Student: The target is steroid delta-isomerase from Propionibacteriales.

Its sequence: MPTRDQVEATVRQYVDAVGRQDLDATVALFAELARQEDPVGTPPNVGREAIRAFFTRANGVPFTTTLTGPLLVTGDHAAVHFTIEVDTGRAEPMVVRVIDLIRVDEDGLIADLRAVVDAG

The starting nanobody, numbered sequentially along the chain: QVQLQESGGGLVQAGGSLRLSCAASGYTVERLITGWYRQAPGKEREFVAAITLFGLTFYADSVKGRFTISRDNAKNTVYLQMNSLKPEDTAVYYCAARKYSSYEYDYWGQGTQVTVSS

This is the structural model for those sequences.
């Protein structure tokens, strides 16, 4: 069982790395066989190669992230709320609201991630 | 209210190509998961491809490597480039979209017929 502090640190590092569009830092936070359903209702990415491909594509669009709600932790699970401001080529950036449900493993790595996304 | 209008269907020989277009109105297309479904006579409607706001794409196994979905935000339009067409690709193709807050594809076009002759 990861500690509460490990879970919180991993999740905060994840949102920060994603917002910096730091591909290597982002992928390094995932377990080898991690499952990422992002957003929920789409086919999951399983394993670091699939997850790297996902972020390679996502990082092709400029965006920033901002933590916007409490980070909630129960055992090895966390729920984190953040917004993404995305430059989609329109006059104003698009604000996307996200809650990630994340499970962290004994090594402090993300083992499961499910993204609840609202793009307006 | 989101409205979707398909175009680009038709008759084509096996091995040929077609590009379908799905023009969206009433909503900015990048705020949607937009995709294509198809239905052959007597069969259930099946998923073909989808594209998300970050340009992430998903494909049914039967079309991977042959079909490419893309989006042009300026034209508020999603495209399905269909190459190496086979007779089994014959179907009515529907553009479908969902908001990220919905689990369901709530918005559908009228469909466009694609017929692939051998």
């Amino acid at each position: 069982m990861p500690t509460r502090d490990q879970v919180e640190a991993t999740v905060r590092q994840y949102v920060d790395a994603v917002g910096r569009q730091d591909l290597d830092a982002t992928v390094a936070l995932f377990a080898e066989l991690a499952r990422q359903e992002d957003p929920v209702g789409t086919p999951p990415n399983v394993g670091r190669e699939a997850i790297r491909a996902f972020f390679t594509r996502a990082n092709g669009v400029p965006f920033t992230t901002t933590l916007t709600g409490p980070l909630l932790v129960t055992g090895d699970h966390a729920a984190v709320h953040f917004t993404i401001e995305v430059d989609t080529g329109r006059a104003e950036p698009m604000v996307v609201r996200v809650i990630d449900l994340i499970r962290v493993d004994e090594d402090g790595l993300i083992a499961d991630l499910r993204a609840v996304v609202d793009a307006g | 209210q989101v409205q979707l209008q398909e175009s680009g269907g038709g008759l084509v020989q096996a091995g040929g190509s077609l590009r379908l277009s799905c023009a969206a109105s009433g909503y900015t297309v990048e705020r949607l998961i937009t995709g294509w479904y198809r239905q052959a006579p007597g069969k259930e409607r099946e998923f073909v491809a989808a594209i998300t706001l970050f340009g992430l794409t998903f494909y049914a196994d039967s079309v991977k490597g042959r079909f490419t979905i893309s989006r042009d935000n300026a034209k508020n339009t999603v495209y399905l480039q269909m190459n190496s067409l086979k007779p089994e690709d014959t179907a009515v193709y529907y553009c479908a979209a969902r908001k990220y807050s919905s689990y369901e594809y709530d918005y559908w076009g009228q469909g466009t017929q694609v017929t692939v002759s051998s």

Tutor: All structures and binding outcomes here come from computation, not measurement.

Student: The first round is Y103P, in the binder's CDR3. What happens?

Tutor: It is a far poorer predicted binder. Tyr103 rests against Val40 and Gly41 in a target loop, and with proline the binder cannot be placed reliably. Proline removes the aromatic ring and restricts the backbone, and either could matter.

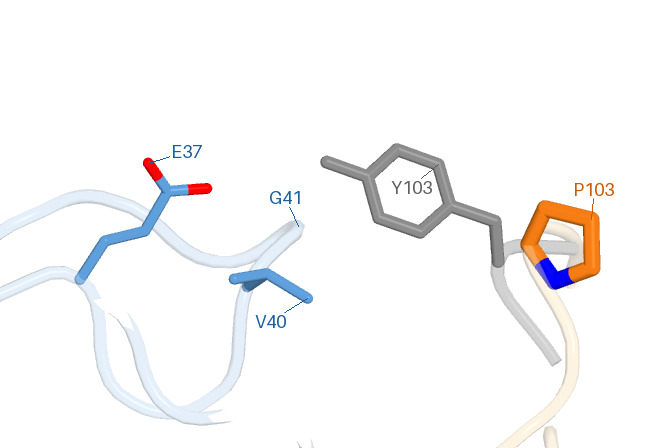
Y103P beside target Glu37, Val40 and Gly41, with the old side chain gray, the new one orange and target residues blue. In every panel, a dashed line is a polar contact in that particular model; the text follows the consensus of the predictions, so the two can differ.

Student: What about S101T, in the same loop?

Tutor: It comes out ahead in the prediction and becomes the baseline. Ser101 only grazes target Val117, whereas threonine sits against target Asp118. Binder Arg31 also gains packing with target Ala119. The extra methyl group probably improves the fit along the target's C-terminal stretch.

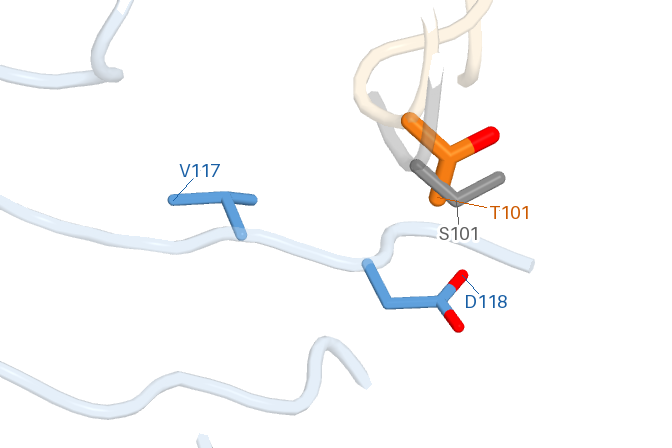
S101T with target Val117 and Asp118.

Student: And F58Y, in CDR2?

Tutor: The modelled interaction gets stronger, so the baseline is now S101T/F58Y. Both rings lie against target Pro43, a common pairing for aromatic side chains. The added hydroxyl shows no new contact, so the contacts leave the gain unexplained.

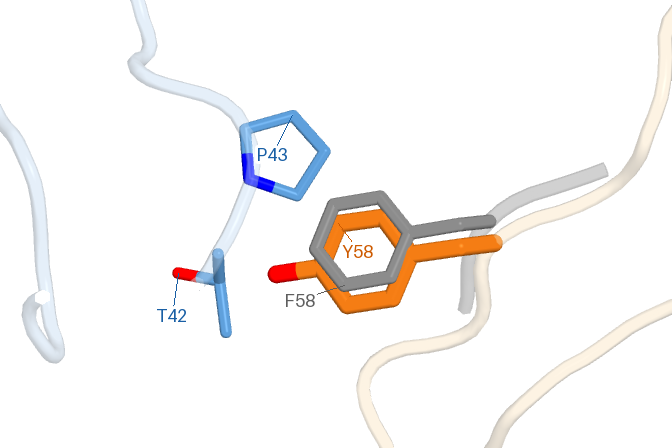
F58Y with target Thr42 and Pro43.

Student: How does E30G, in CDR1, fare?

Tutor: It falls far behind in the prediction. Glu30 lies against target Thr88, Arg90 and Met94, with a hydrogen bond to the threonine and a salt bridge to the arginine. Glycine holds no lasting contact, and binder Thr28 and Asn73 also lose their hold on that target loop.

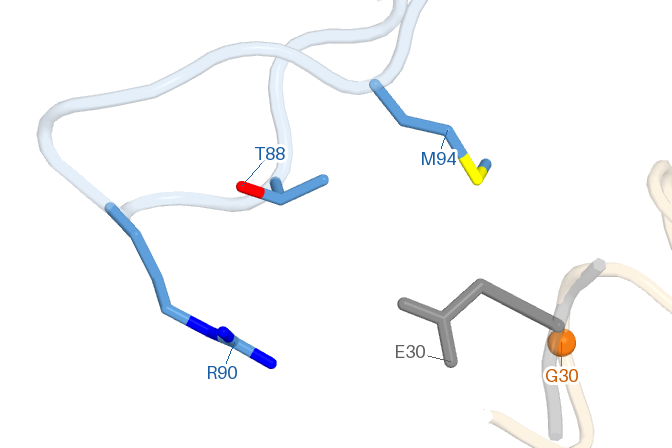
E30G with target Thr88, Arg90 and Met94.

Student: What does R31N do, one position along?

Tutor: It is predicted to be very harmful. Arg31 stretches along target Met94 and Ala119 and hydrogen-bonds to the alanine's backbone. Asparagine is probably too short to do the same, though there is no trustworthy model of that complex.

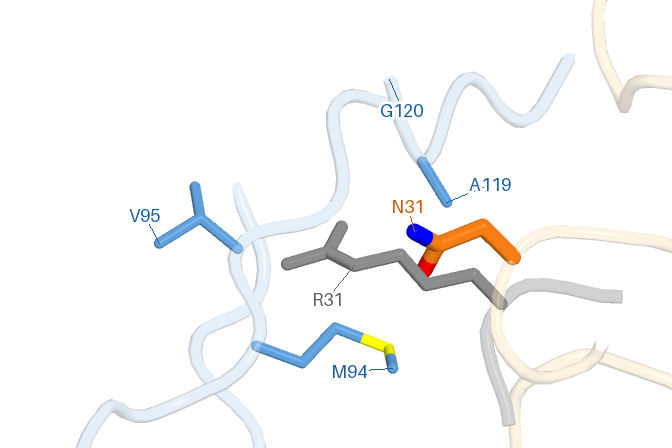
R31N with target Met94, Val95, Ala119 and Gly120.

Student: And Y100D, back in CDR3?

Tutor: The modelled interaction gets much weaker. Tyr100 covers target Pro39 and Val117, both nonpolar. Aspartate offers that patch a charge in place of a broad ring, which may be why the prediction settles on no clear arrangement.

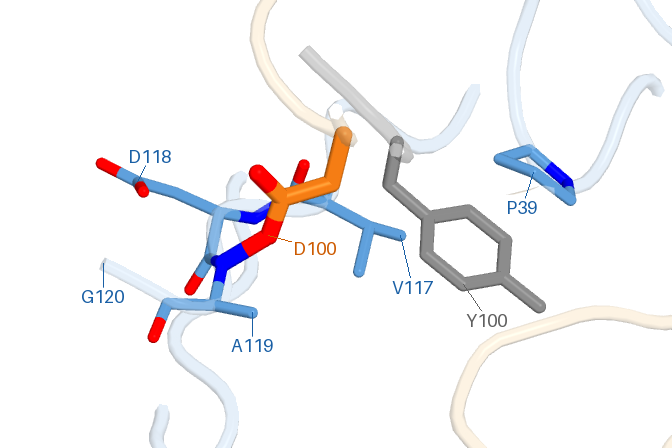
Y100D with target Pro39 and Val117 through Gly120.

Student: What about Y100I?

Tutor: This too is a far poorer predicted binder, with no dependable placement. Isoleucine is hydrophobic, so charge alone cannot explain both results. Target Pro39 and Val117 seem to need something tyrosine supplies, perhaps its reach and flat face.

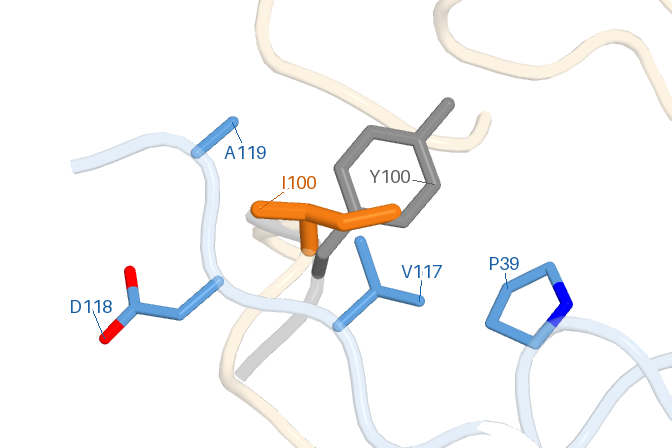
Y100I with target Pro39, Val117, Asp118 and Ala119.

Student: How does E30Q, in CDR1, compare with the baseline?

Tutor: It comes out about level in the prediction, and Glu30 stays. Glutamine keeps contact with target Met94 but gives up the links to Thr88 and Arg90. Binder Thr28, Leu53 and Asn73 also shed contacts, while Leu56 reaches target Ala58. The salt bridge therefore looks dispensable, and glycine's problem was more likely the missing side chain.

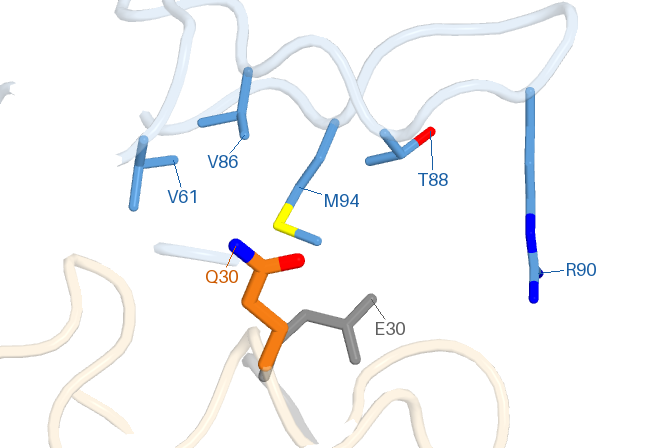
E30Q with target residues including Thr88, Arg90 and Met94.

Student: What does Y103P do now, on the S101T/F58Y baseline?

Tutor: It comes out behind in the prediction, by less than in the first round. Proline fails to keep the ring's contacts with target Val40 and Gly41. The effect reaches CDR1, where Thr28 and Glu30 lose packing against target Arg90, and Glu30 its hydrogen bond to target Thr88.

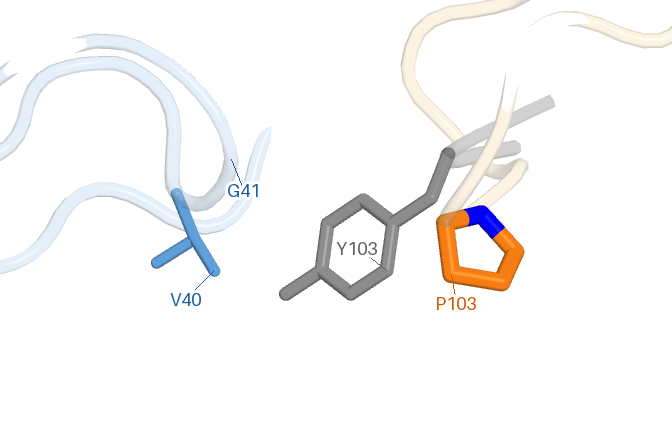
Y103P with target Val40 and Gly41.

Student: And R98E, also in CDR3?

Tutor: That change is predicted to be very harmful. In the baseline, Arg98 hydrogen-bonds to the backbone of target Gly41. Glutamate is shorter, oppositely charged and unable to donate that bond. Any of these could contribute, but the modelled complex is too uncertain to say which.

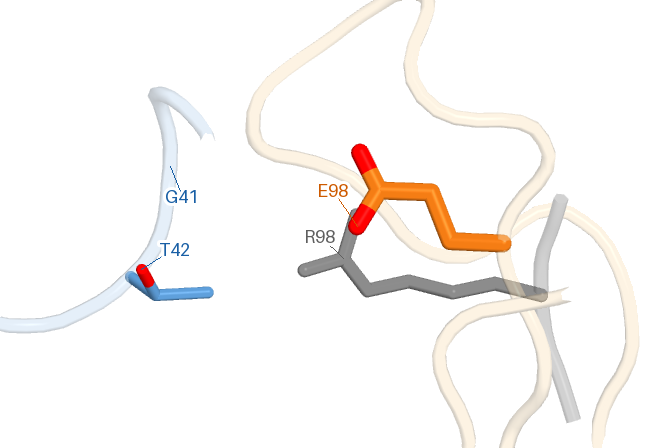
R98E with target Gly41 and Thr42.

Student: What happens with F54M, in the binder's CDR2?

Tutor: The modelled interaction weakens sharply. Binder Phe54 nestles among target Ala58, Phe63, Ile84 and Val86, a hydrophobic cluster formed by a helix and strands. Methionine retains only Ala58. It is nonpolar too, but its slim, flexible chain apparently cannot fill the space as the ring does.

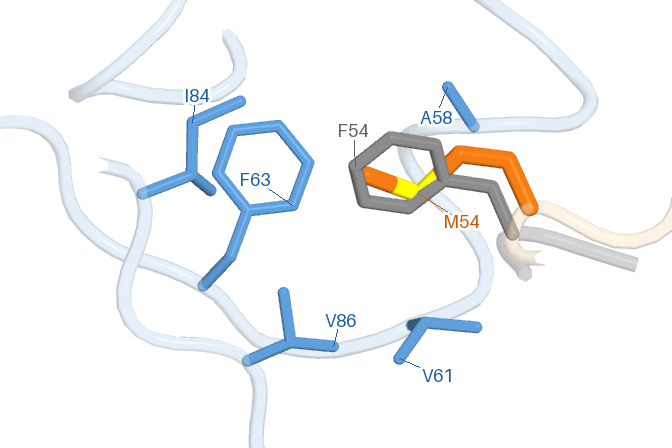
Binder F54M with target Ala58, Val61, Phe63, Ile84 and Val86.

Student: And V29Q, in CDR1?

Tutor: It is a poorer predicted binder. Val29 only brushes target Arg90, and glutamine makes no consistent contact. However, binder framework residues Asn73 and Asn76 lose hydrogen bonds to the target's Thr88 backbone and Arg90, respectively. Valine may act indirectly, by keeping this part of the binder in shape.

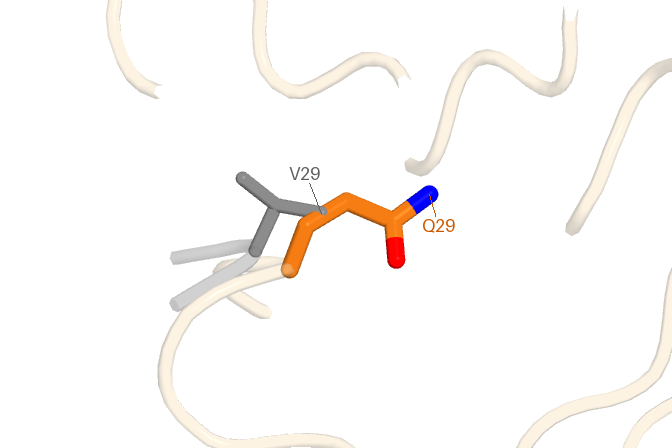
V29Q, with no target residue near enough to be drawn.

Student: How about Y103F, in CDR3?

Tutor: It is predicted to be harmless but no real help, so tyrosine stays. Phenylalanine meets target Val40 and Gly41 just as tyrosine does. Taken with the proline rounds, this suggests that the ring matters and the hydroxyl is optional.

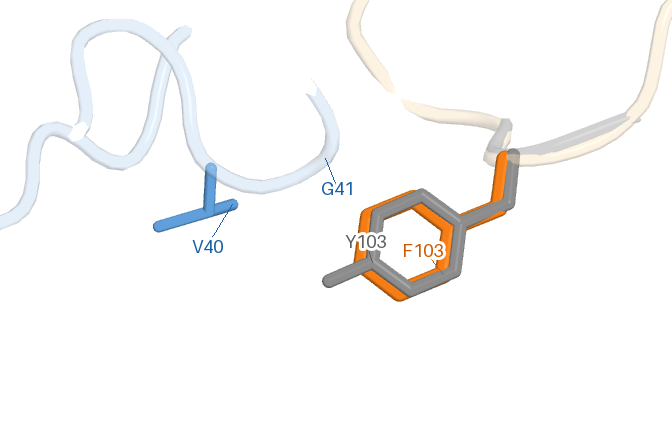
Y103F with target Val40 and Gly41.

Student: What does R31L do in CDR1?

Tutor: It lands far behind in the prediction, without a credible binding position. Leucine might suit target Met94, but its side chain cannot hydrogen-bond to the backbone of target Ala119. Since asparagine also fares badly, the position seems to need length and a hydrogen-bond donor together.

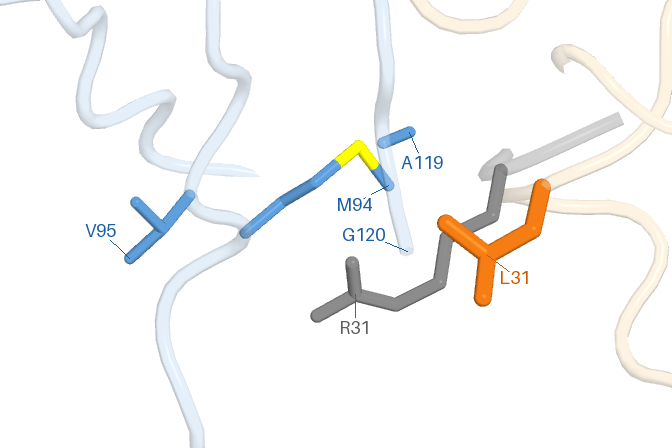
R31L with target Met94, Val95, Ala119 and Gly120.

Student: And E30W, next to it?

Tutor: The modelled interaction gets much weaker. Tryptophan touches target Val61 and Val86 as well as Thr88 and Met94, but loses glutamate's polar links. Binder Thr28, Asn73 and Asn76 also lose contacts with the loop carrying target Thr88 and Arg90. Because glutamine is tolerated, excess bulk is a likelier cause than lost charge.

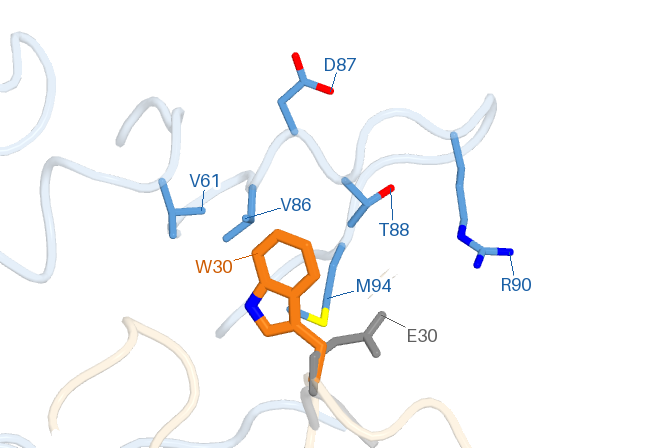
E30W with target residues including Val61, Val86, Thr88, Arg90 and Met94.

Student: What comes of L56I, in CDR2?

Tutor: It is a better predicted binder, and the change joins the baseline. Leucine lies against Phe54 and Arg57 of the target's helix, and isoleucine keeps both while adding Ala58. Nearby, binder Leu53 shifts from target Val96 to Val86. The two side chains are the same size, so branching nearer the backbone probably gives a closer fit.

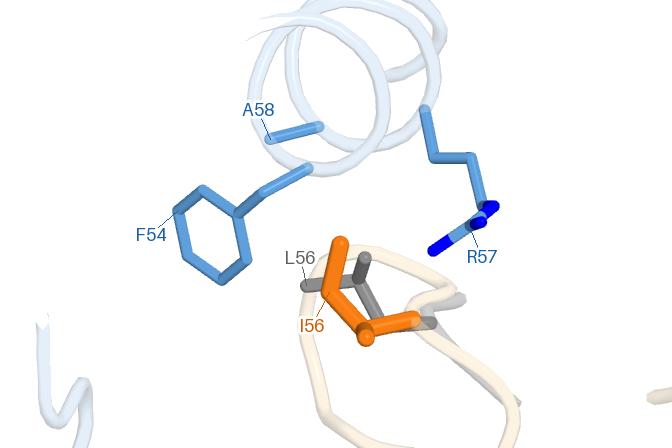
L56I with target Phe54, Arg57 and Ala58.

Student: And T28D, in CDR1?

Tutor: The prediction is essentially unchanged, and Thr28 stays. Aspartate keeps the contact with target Arg90 and adds a salt bridge, while binder Arg31 loses its packing against target Ala119. The two may offset each other, and surface salt bridges often add little because water competes for both charges.

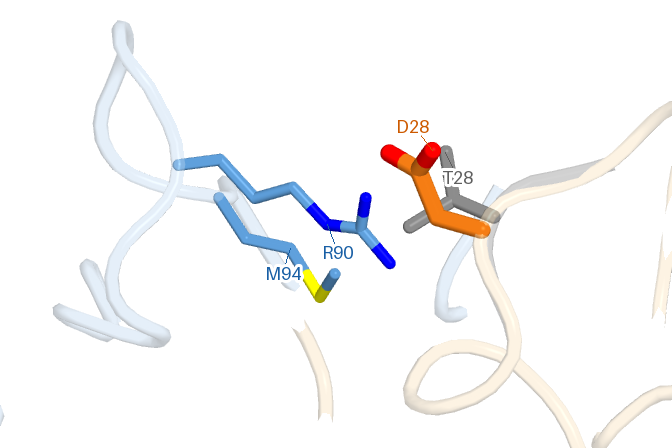
T28D with target Arg90 and Met94.

Student: How does the neighboring V29I fare?

Tutor: It is predicted to be neutral and is not carried forward. Like valine, isoleucine just skims target Arg90, though binder Ile56 slips off target Ala58. Set beside the glutamine result, this suggests that a branched, nonpolar residue suits the position.

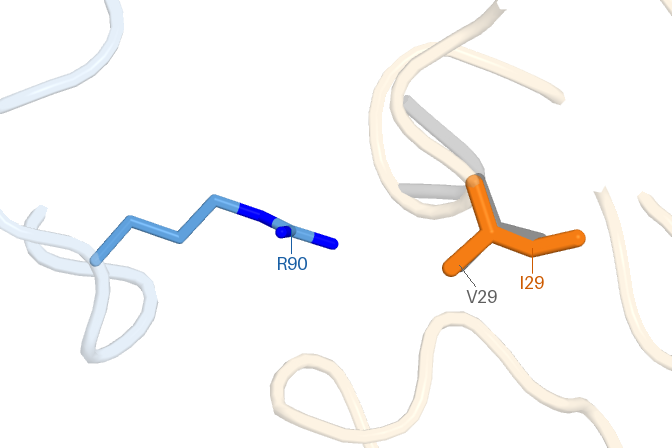
V29I with target Arg90.

Student: What about Y58V, in CDR2?

Tutor: It comes out behind in the prediction. Tyr58 leans on target Pro43, which valine seems too short to reach. Binder Ile56 also loses target Ala58, and binder Leu53 moves back from target Val86 to Val96.

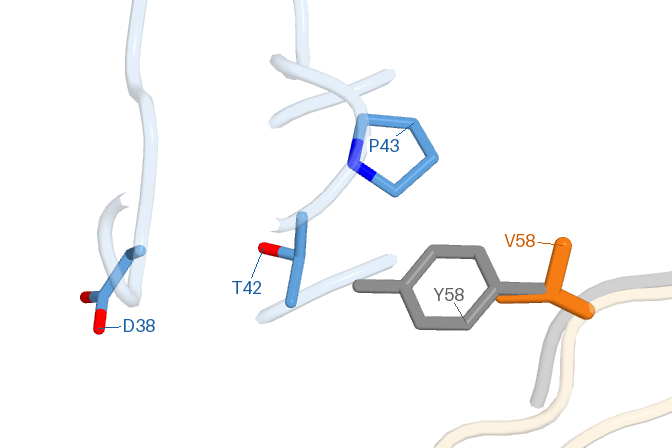
Y58V with target Asp38, Thr42 and Pro43.

Student: Which design is best overall?

Tutor: S101T/F58Y/L56I. It is a far better predicted binder than the starting nanobody, and its interface is modelled with confidence.

Its sequence: QVQLQESGGGLVQAGGSLRLSCAASGYTVERLITGWYRQAPGKEREFVAAITLFGITYYADSVKGRFTISRDNAKNTVYLQMNSLKPEDTAVYYCAARKYTSYEYDYWGQGTQVTVSS

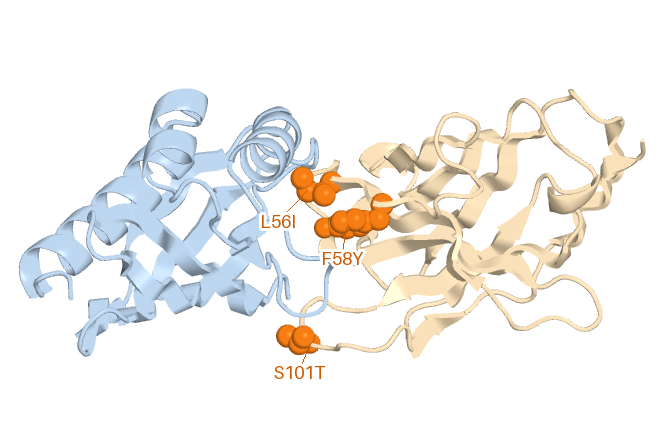
The whole final complex, with the target pale blue, the binder pale orange and the side chains of Ile56, Tyr58 and Thr101 as orange spheres.

Student: So what does this target want from a binder?

Tutor: The predictions favor aromatic rings on its nonpolar patches: binder Phe54 among target Ala58, Phe63, Ile84 and Val86, Tyr58 on target Pro43, Tyr100 over target Pro39 and Val117, and tyrosine or phenylalanine at 103 against target Val40 and Gly41. They also favor subtle refinements of shape, with Ile56 on the target's helix and Thr101 beside target Asp118.

On the polar side, they favor binder Arg31 and Arg98, each of which can reach the target's backbone. Position 30 is best served by a medium-length polar side chain, glutamate or glutamine, and position 29 by valine or isoleucine, which may help framework Asn73 and Asn76 meet the target loop at Thr88 and Arg90.

The predictions argue against giving up those rings, replacing those arginines, or putting glycine or tryptophan at 30 or glutamine at 29. An extra salt bridge or a wider spread of contacts does not by itself make a better predicted binder.